Mutational analysis of a minibinder designed against a DsrE family protein

The target was a DsrE family protein from a Nitrospirota bacterium, or possibly one domain of it.

Target sequence: MKNILLVIDGPPDGKTAEKLRMGVGLTLDDGNKVSALLIDEGVFTASGLAREDRPDRPAWYEIDKHLEIFGDLNIDLIAHEPSVRGRDLRLDRFGIRLAVDKEVSLLLENADIVIT

Starting minibinder sequence: SPRRVRVTARAEDGEEVSVDTTVEETVEITVSGITLRVRPDELSDGEIYVNATADDPDDLDDVRVTAEIIN

In silico complex, binder last:
Amino acid sequence: MKNILLVIDGPPDGKTAEKLRMGVGLTLDDGNKVSALLIDEGVFTASGLAREDRPDRPAWYEIDKHLEIFGDLNIDLIAHEPSVRGRDLRLDRFGIRLAVDKEVSLLLENADIVIT
Amino acid sequence: SPRRVRVTARAEDGEEVSVDTTVEETVEITVSGITLRVRPDELSDGEIYVNATADDPDDLDDVRVTAEIIN
């Protein structure tokens, strides 16, 4: 089994959507365990606010579409707790788990592949 | 100069309230009896994103919040 960690550290844009899509595709090989870490600005990826009726930001739709199926695919969605706390974010969607710095270090250490 | 933004909250009943602020400054907005605390942030893509909280999180489903640059 290969542990694959997606690191989402940028804004919720098309690049973020591409990483999430790649993560979904990696689960087609049942030898892969995929996890996604939201850190720094990446914590906004799971925010549902400020995206209503934004036809000029189609990445939000693609992001939500992929995040909604993470549970069905057994992809762990993890957010860096200090990054969330410092931004007053509401992250009560998608079954997100918060991770302190020690847990983030362990995630990185235990990953066979880190995708940044 | 701090980036100036206009934060707009609109309730399902059509009431709309706007407040002008700066990025990273939390403002309180009350619309149709729902009080929100809203923080606008500028992210590395140059866009303004907002996050809002309410004492009752279910009230967030009845309000839409947006922000736009005004300077």

Every structure and every statement about binding below came from computation, and none from measurement.

The first variant, R39L+L60I, was expected to reduce affinity. In the starting design, binder Arg39, on strand 4, hydrogen-bonded to the backbone of target Gly86, while binder Leu60, in the helix, rested against target Arg90. The variant could not be placed reliably on the target. A leucine side chain cannot donate a hydrogen bond, which offered a plausible explanation, although the change at position 60 may have contributed.

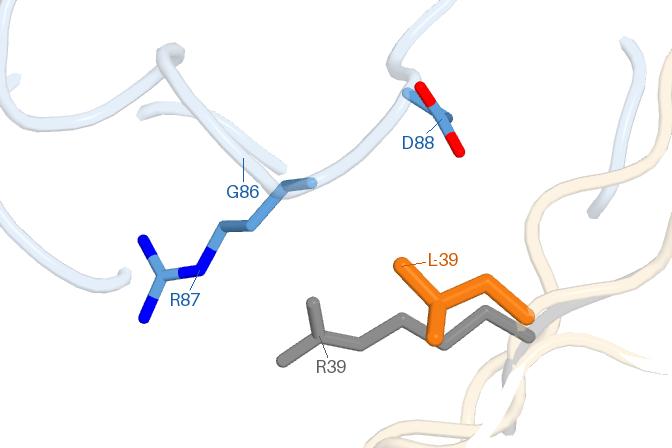
R39L near target Gly86, Arg87 and Asp88, with the old side chain in gray, the new one in orange and target residues in blue. Here and below, any dashes link polar atoms that lie close in one sampled model; the description keeps to bonds found in a majority of the models.

S44D+L60Q was predicted to destabilize the complex severely, and its binding mode was uncertain. Binder Ser44, in a loop, had hydrogen-bonded to target Glu41 through both backbone and side chain. Aspartate would replace a hydroxyl donor with a negative charge beside that carboxylate, while glutamine would make the surface facing target Arg90 more polar.

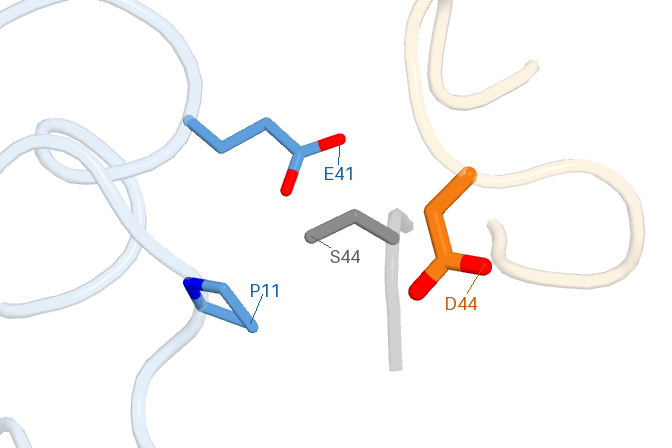
S44D laid onto the earlier design's pose, beside target Pro11 and Glu41.

With L43R+D45G, the modelled interaction became much weaker. Binder Leu43, on strand 4, had nestled against target Pro11, Glu41 and Phe44, and binder Asp45, in the adjoining loop, had touched Pro11 and formed a salt bridge with target Arg57. No dependable pose emerged. Placing a charge on a largely nonpolar patch and removing an ion pair could each have been costly.

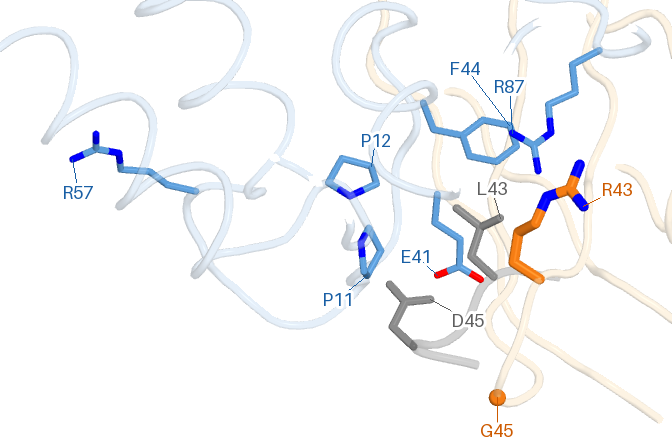
L43R+D45G with target Pro11, Glu41, Phe44 and Arg57.

S44H+N51V underperformed badly in silico and had no well-defined position on the target. Binder Asn51, on strand 5, had hydrogen-bonded to target Ser47 and the backbone of Arg90 while lying against Leu89. Valine offers no polar group for those bonds, and histidine may have been too bulky to reproduce the fit of binder Ser44 against target Glu41.

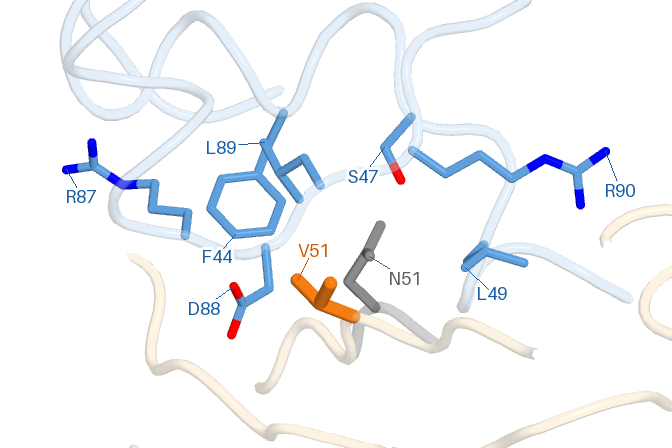
N51V laid onto the earlier design's pose, near target Ser47, Leu89 and Arg90.

By the score, V50I+N51E was far inferior to the working design, still the starting sequence. Binder Val50 had leaned on target Ala50, next to the hydrogen bonds made by binder Asn51. Both mutations enlarged side chains on strand 5, and glutamate also exchanged a neutral amide for a charge unable to donate hydrogen bonds. Crowding was possible, but the model was too uncertain to show it.

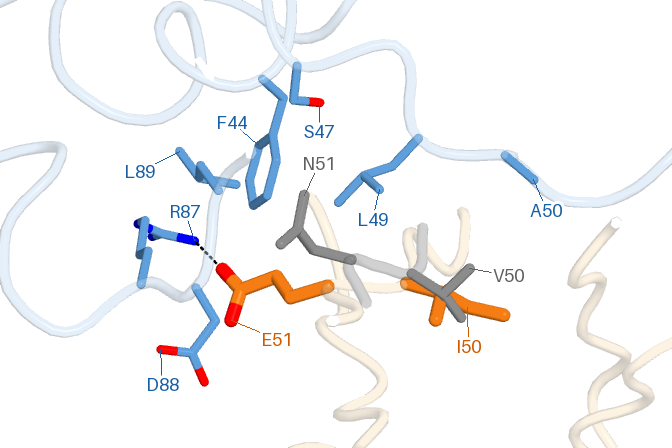
V50I+N51E with target Ser47, Ala50, Asp88 and Leu89.

N51W+T53R was expected to reduce affinity sharply. Binder Thr53, further along strand 5, had only grazed target Asp88. Arginine there might in principle have paired with the aspartate, but no credible complex was obtained. The large indole at position 51 may not have fitted where asparagine had met target Ser47 and Leu89.

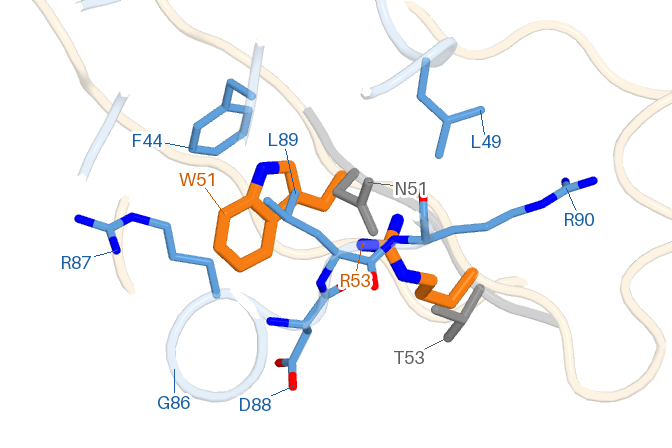
N51W+T53R laid onto the earlier design's pose, near target Asp88, Leu89 and Arg90.

L60W+V65F left the modelled interaction essentially unchanged. Binder Trp60 kept the leucine's contact with target Arg90 and also reached Leu49. On strand 6, binder Val65 had brushed target Ala50, and phenylalanine made similarly marginal contact with Arg51 and Glu52. Meanwhile, target Arg57 lost its salt bridge to binder Asp45 and its hydrogen bond to binder Tyr49. These losses may have offset the added packing, and the mutations were not retained.

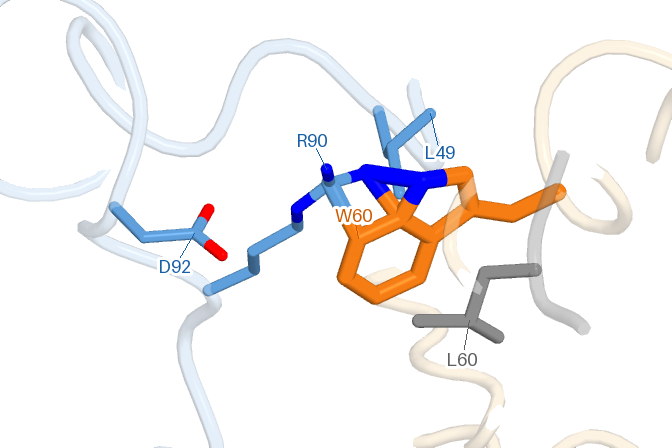
L60W with target Leu49, Arg90 and Asp92.

A large destabilization of the complex was predicted for L43N+E47R. Binder Glu47, on strand 5, had formed a salt bridge with target Arg57, so reversing its charge would turn attraction into repulsion. Asparagine would also cover target Pro11 and Phe44 less well than binder Leu43 had. With the pose unresolved, the two effects could not be separated.

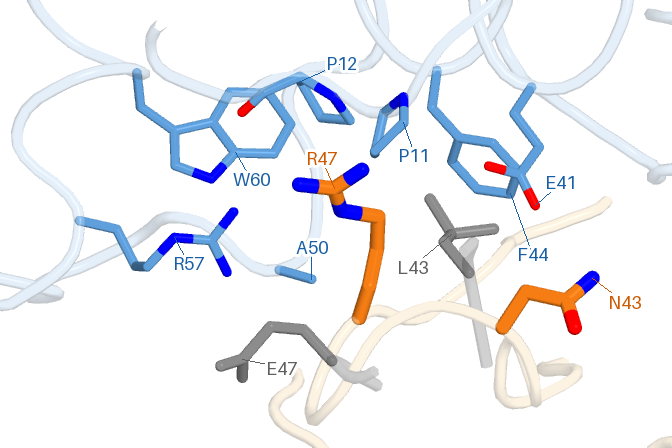
L43N+E47R laid onto the earlier design's pose, near target Pro11, Phe44 and Arg57.

S44R+Y49I was greatly inferior by the score and yielded no trustworthy arrangement. Binder Tyr49, on strand 5, had lain against target Pro12, Phe44 and Trp60 and hydrogen-bonded to Arg57. Isoleucine lacks the flat ring that probably suited this surface. Arginine at position 44 complemented target Glu41 in charge, but may have been too long to take the serine's place.

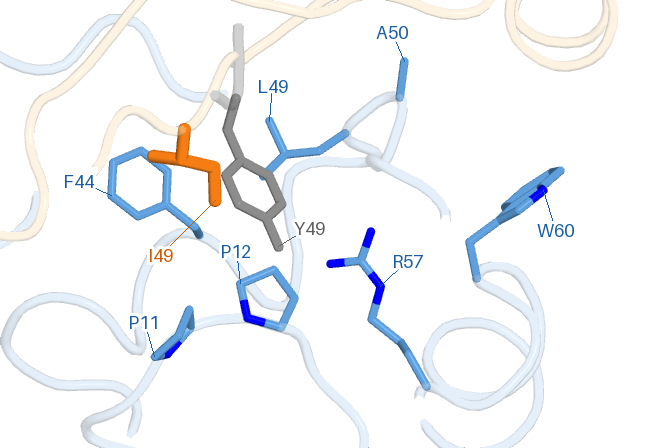
Y49I with target Pro12, Phe44, Arg57 and Trp60.

E42L+N51S was expected to enhance affinity and became the working design. Position 42, on strand 4, made no persistent target contact as either glutamate or leucine. Binder Ser51 kept the hydrogen bond to target Ser47 and packed against it, giving up the asparagine's contacts with Leu89 and Arg90. The binder shifted, so that its Arg39 bonded to the backbone of target Arg87 instead of Gly86, its Tyr49 traded target Phe44 for Pro11, and its Leu60 left target Arg90. A smaller polar residue may have allowed better seating, although an indirect effect of E42L could not be excluded.

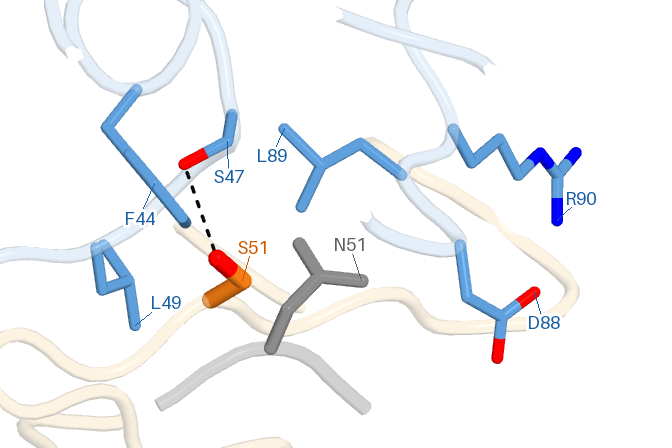
N51S with target Ser47, Leu89 and Arg90.

Against this new working design, Y49F+V50L underperformed in silico. Binder Tyr49 had contacted target Pro11, Pro12 and Arg57, whereas phenylalanine lay on Pro12 and Phe44 and could not hydrogen-bond to Arg57. Binder Leu50 lost the valine's light contact with target Leu49 and Ala50, and the hydrogen bond from binder Ser51 to target Ser47 disappeared. Strand 5 appeared to sit less well, but neither mutation could be singled out.

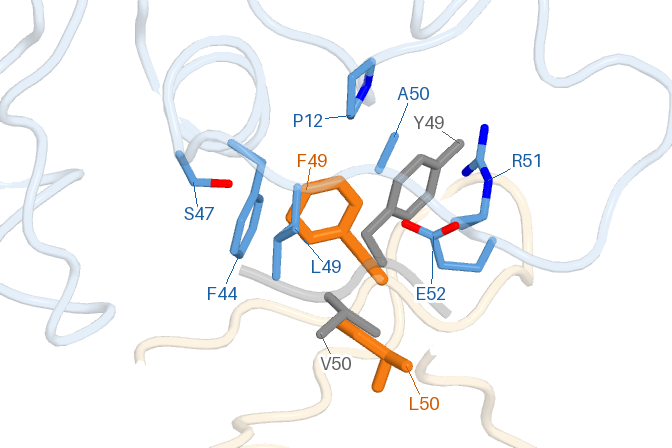
Y49F+V50L with target Pro12, Phe44, Ser47, Leu49 and Ala50.

The modelled interaction weakened drastically with R39A+L43P, for which no reliable pose was found. Alanine could not maintain the bond from binder Arg39 to the backbone of target Arg87. Proline, which lacks a backbone amide hydrogen, probably distorted strand 4 as well as removing the leucine that covered target Pro11, Glu41 and Phe44.

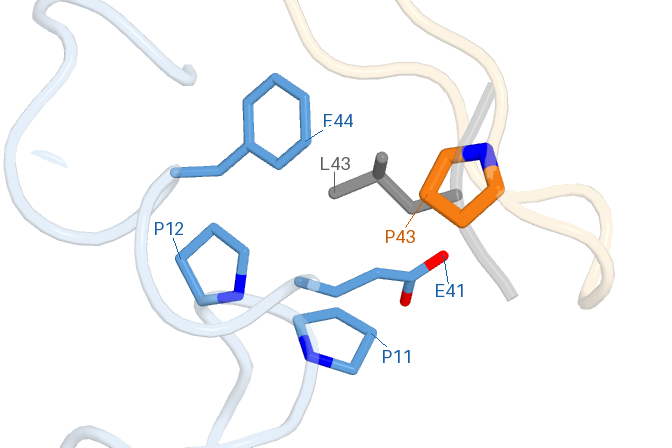
L43P laid onto the earlier design's pose, near target Pro11, Glu41 and Phe44.

E24R+Y49F was predicted to stabilize the complex greatly and was carried forward on top of E42L+N51S. Binder Glu24, in a loop, had made no lasting target contact. Arginine there hydrogen-bonded to the backbone of target Gly86, lay along Arg87 and formed a salt bridge with Asp88. Binder Phe49 gave up the tyrosine's contacts with target Pro11 and Arg57 and settled against Pro12, Phe44 and Leu49, a nonpolar setting suited to a ring without a hydroxyl.

The pose shifted again. Binder Arg39 gained a bond to the backbone of target Asp88, binder Ala52 packed against target Ala50, and binder Val65 formed a main-chain hydrogen bond with target Arg51. Binder Asp45 moved away from target Pro11 and from the like charge of Asp13. Because Y49F had also appeared in an inferior variant, the new arginine was an attractive explanation, but it was never tested alone.

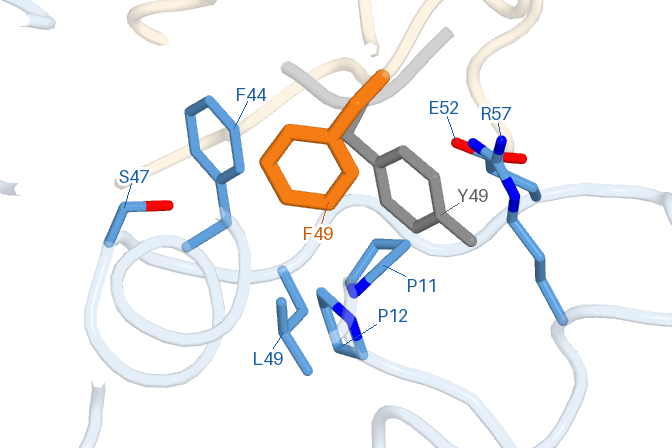
Y49F with target Pro12, Phe44, Leu49 and Arg57.

A52F+P57F fell far below the updated working design by the score. Binder Ala52, on strand 5, had made a main-chain hydrogen bond with target Gly48, and phenylalanine lost it while still touching Ala50. In the helix, binder Phe57 reached target Arg93, where proline had made no stable contact. Other packing appeared, including binder Thr66 against target Glu52, but target Arg51 lost its salt bridge with binder Asp61 and its packing with binder Arg64, and binder Val65 left target Ala50. The added bulk seemed to have displaced more useful interactions than it supplied.

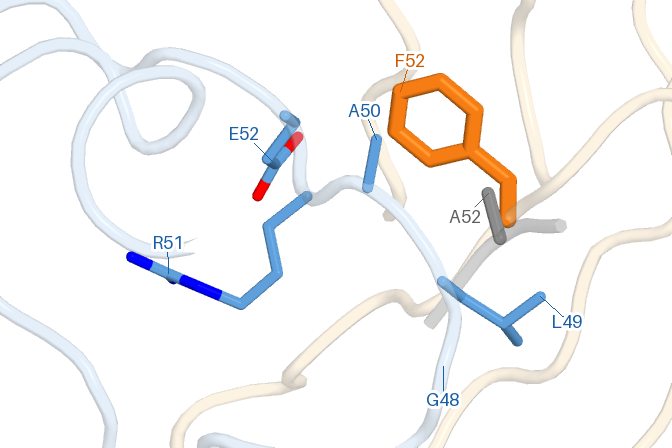
A52F with target Gly48, Ala50 and Arg51.

L43Y+P57W was expected to reduce affinity substantially, and the binder's placement became ambiguous. Tyrosine may have been too large for the space that binder Leu43 filled against target Pro11, Glu41 and Phe44. Binder Pro57 had no regular partner on the target, so any cost of replacing it was not evident from its contacts.

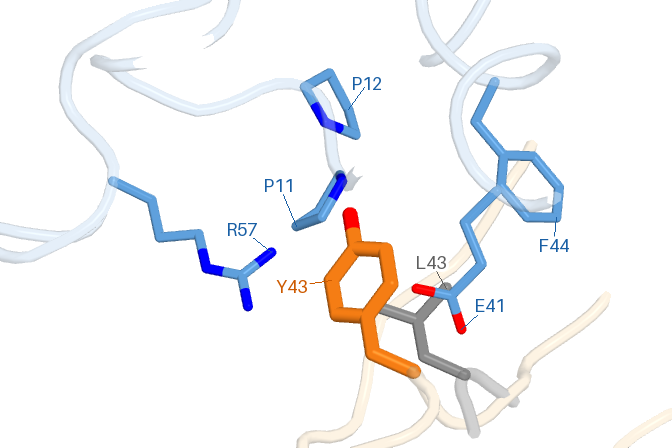
L43Y with target Pro11, Glu41 and Phe44.

In silico, S51Y+P57K underperformed by a wide margin, without a convincing docked structure. Binder Ser51 had sat against target Ser47, and tyrosine, like tryptophan before it, probably needed more room than the site offered. Loss of binder Pro57 might also have altered the helix, as every variant replacing it fared poorly, though always alongside another mutation.

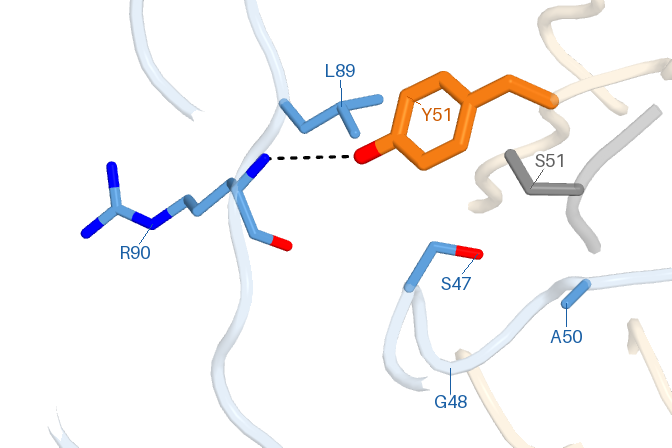
S51Y with target Ser47, Gly48 and Leu89.

R39Q+V63Q was predicted to destabilize the complex markedly. Binder Arg39 had hydrogen-bonded to the backbones of target Arg87 and Asp88, whereas binder Val63, on strand 6, had only skimmed target Arg51. The variant's pose could not be established. Glutamine can donate hydrogen bonds but lacks arginine's reach and charge, and replacing the valine may also have unsettled its strand.

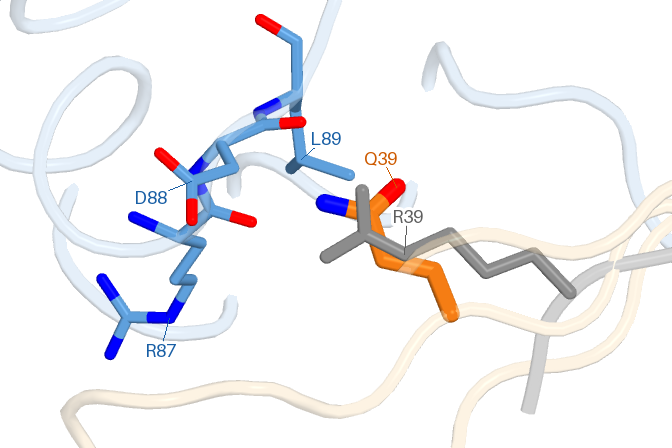
R39Q laid onto the earlier design's pose, near target Arg87, Asp88 and Leu89.

With L43M+A52E, the modelled interaction became weaker. Binder Met43 retained the leucine's contacts with target Glu41 and Phe44 but lost Pro11. Binder Glu52 formed a salt bridge with target Arg51, no longer packed on Ala50, and moved its main-chain bond from Gly48 to Leu49. Binder Phe49 exchanged target Leu49 for Ala50, and binder Leu60 gained contacts with target Leu49 and Arg51. However, binder Asp61 and Arg64 both disengaged from target Arg51, suggesting that the new ion pair merely replaced an existing one.

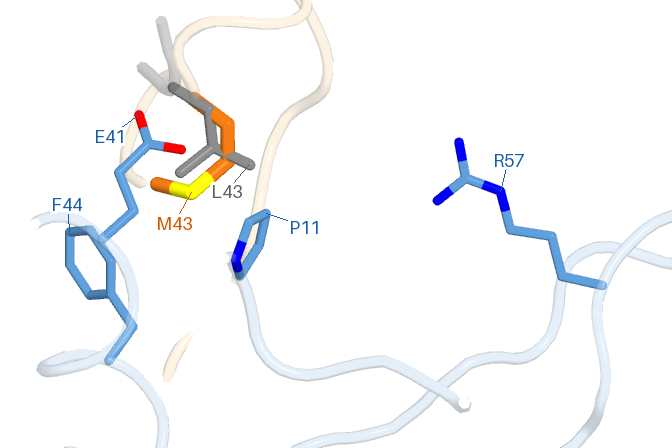
L43M with target Pro11, Glu41 and Phe44.

The best design overall carried E24R+E42L+Y49F+N51S. It was far superior to the starting design by the score, and its interface was predicted with confidence.

Final minibinder sequence: SPRRVRVTARAEDGEEVSVDTTVRETVEITVSGITLRVRPDLLSDGEIFVSATADDPDDLDDVRVTAEIIN

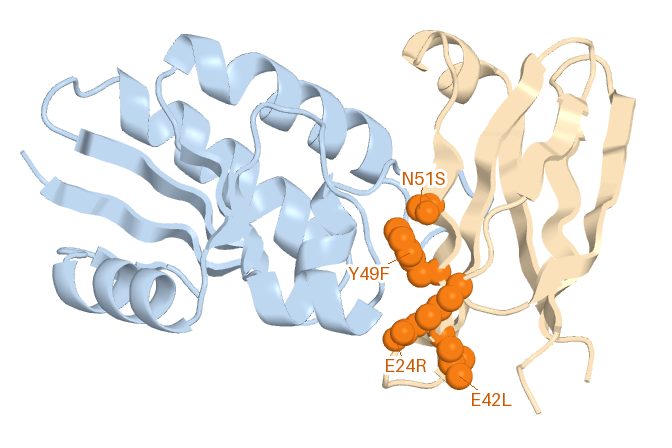
The final complex, with the target in pale blue, the binder in pale orange and side chains differing from the start as orange spheres.

Taken together, the predictions favored a nonpolar center flanked by polar contacts, although the pairing of mutations made each positional preference an inference. Binder Leu43 and Phe49 covered the target surface formed by Pro11, Pro12, Phe44 and Leu49, which appeared to suit a medium-sized aliphatic side chain and an aromatic ring, respectively. Binder Ser44 supplied a small hydrogen-bond donor to target Glu41, while arginines at binder positions 24 and 39 engaged the target backbone from Gly86 to Asp88, with Arg24 also pairing with the Asp88 side chain.

Along target Ser47 to Arg51, the models favored compact residues at binder positions 50 to 52, namely valine, serine and alanine, together with main-chain hydrogen bonds from binder Ala52 and Val65. Complementary charges completed the rim, with binder Arg10, Glu47 and Asp61 meeting target Asp53, Arg54 and Arg51, respectively. The predictions argued against bulk at binder positions 51 and 52, charge reversal at 47, and replacement of Arg39, Leu43, Ser44 or, more tentatively, Pro57. They also gave no support to gaining new contacts at the expense of those already surrounding target Arg51.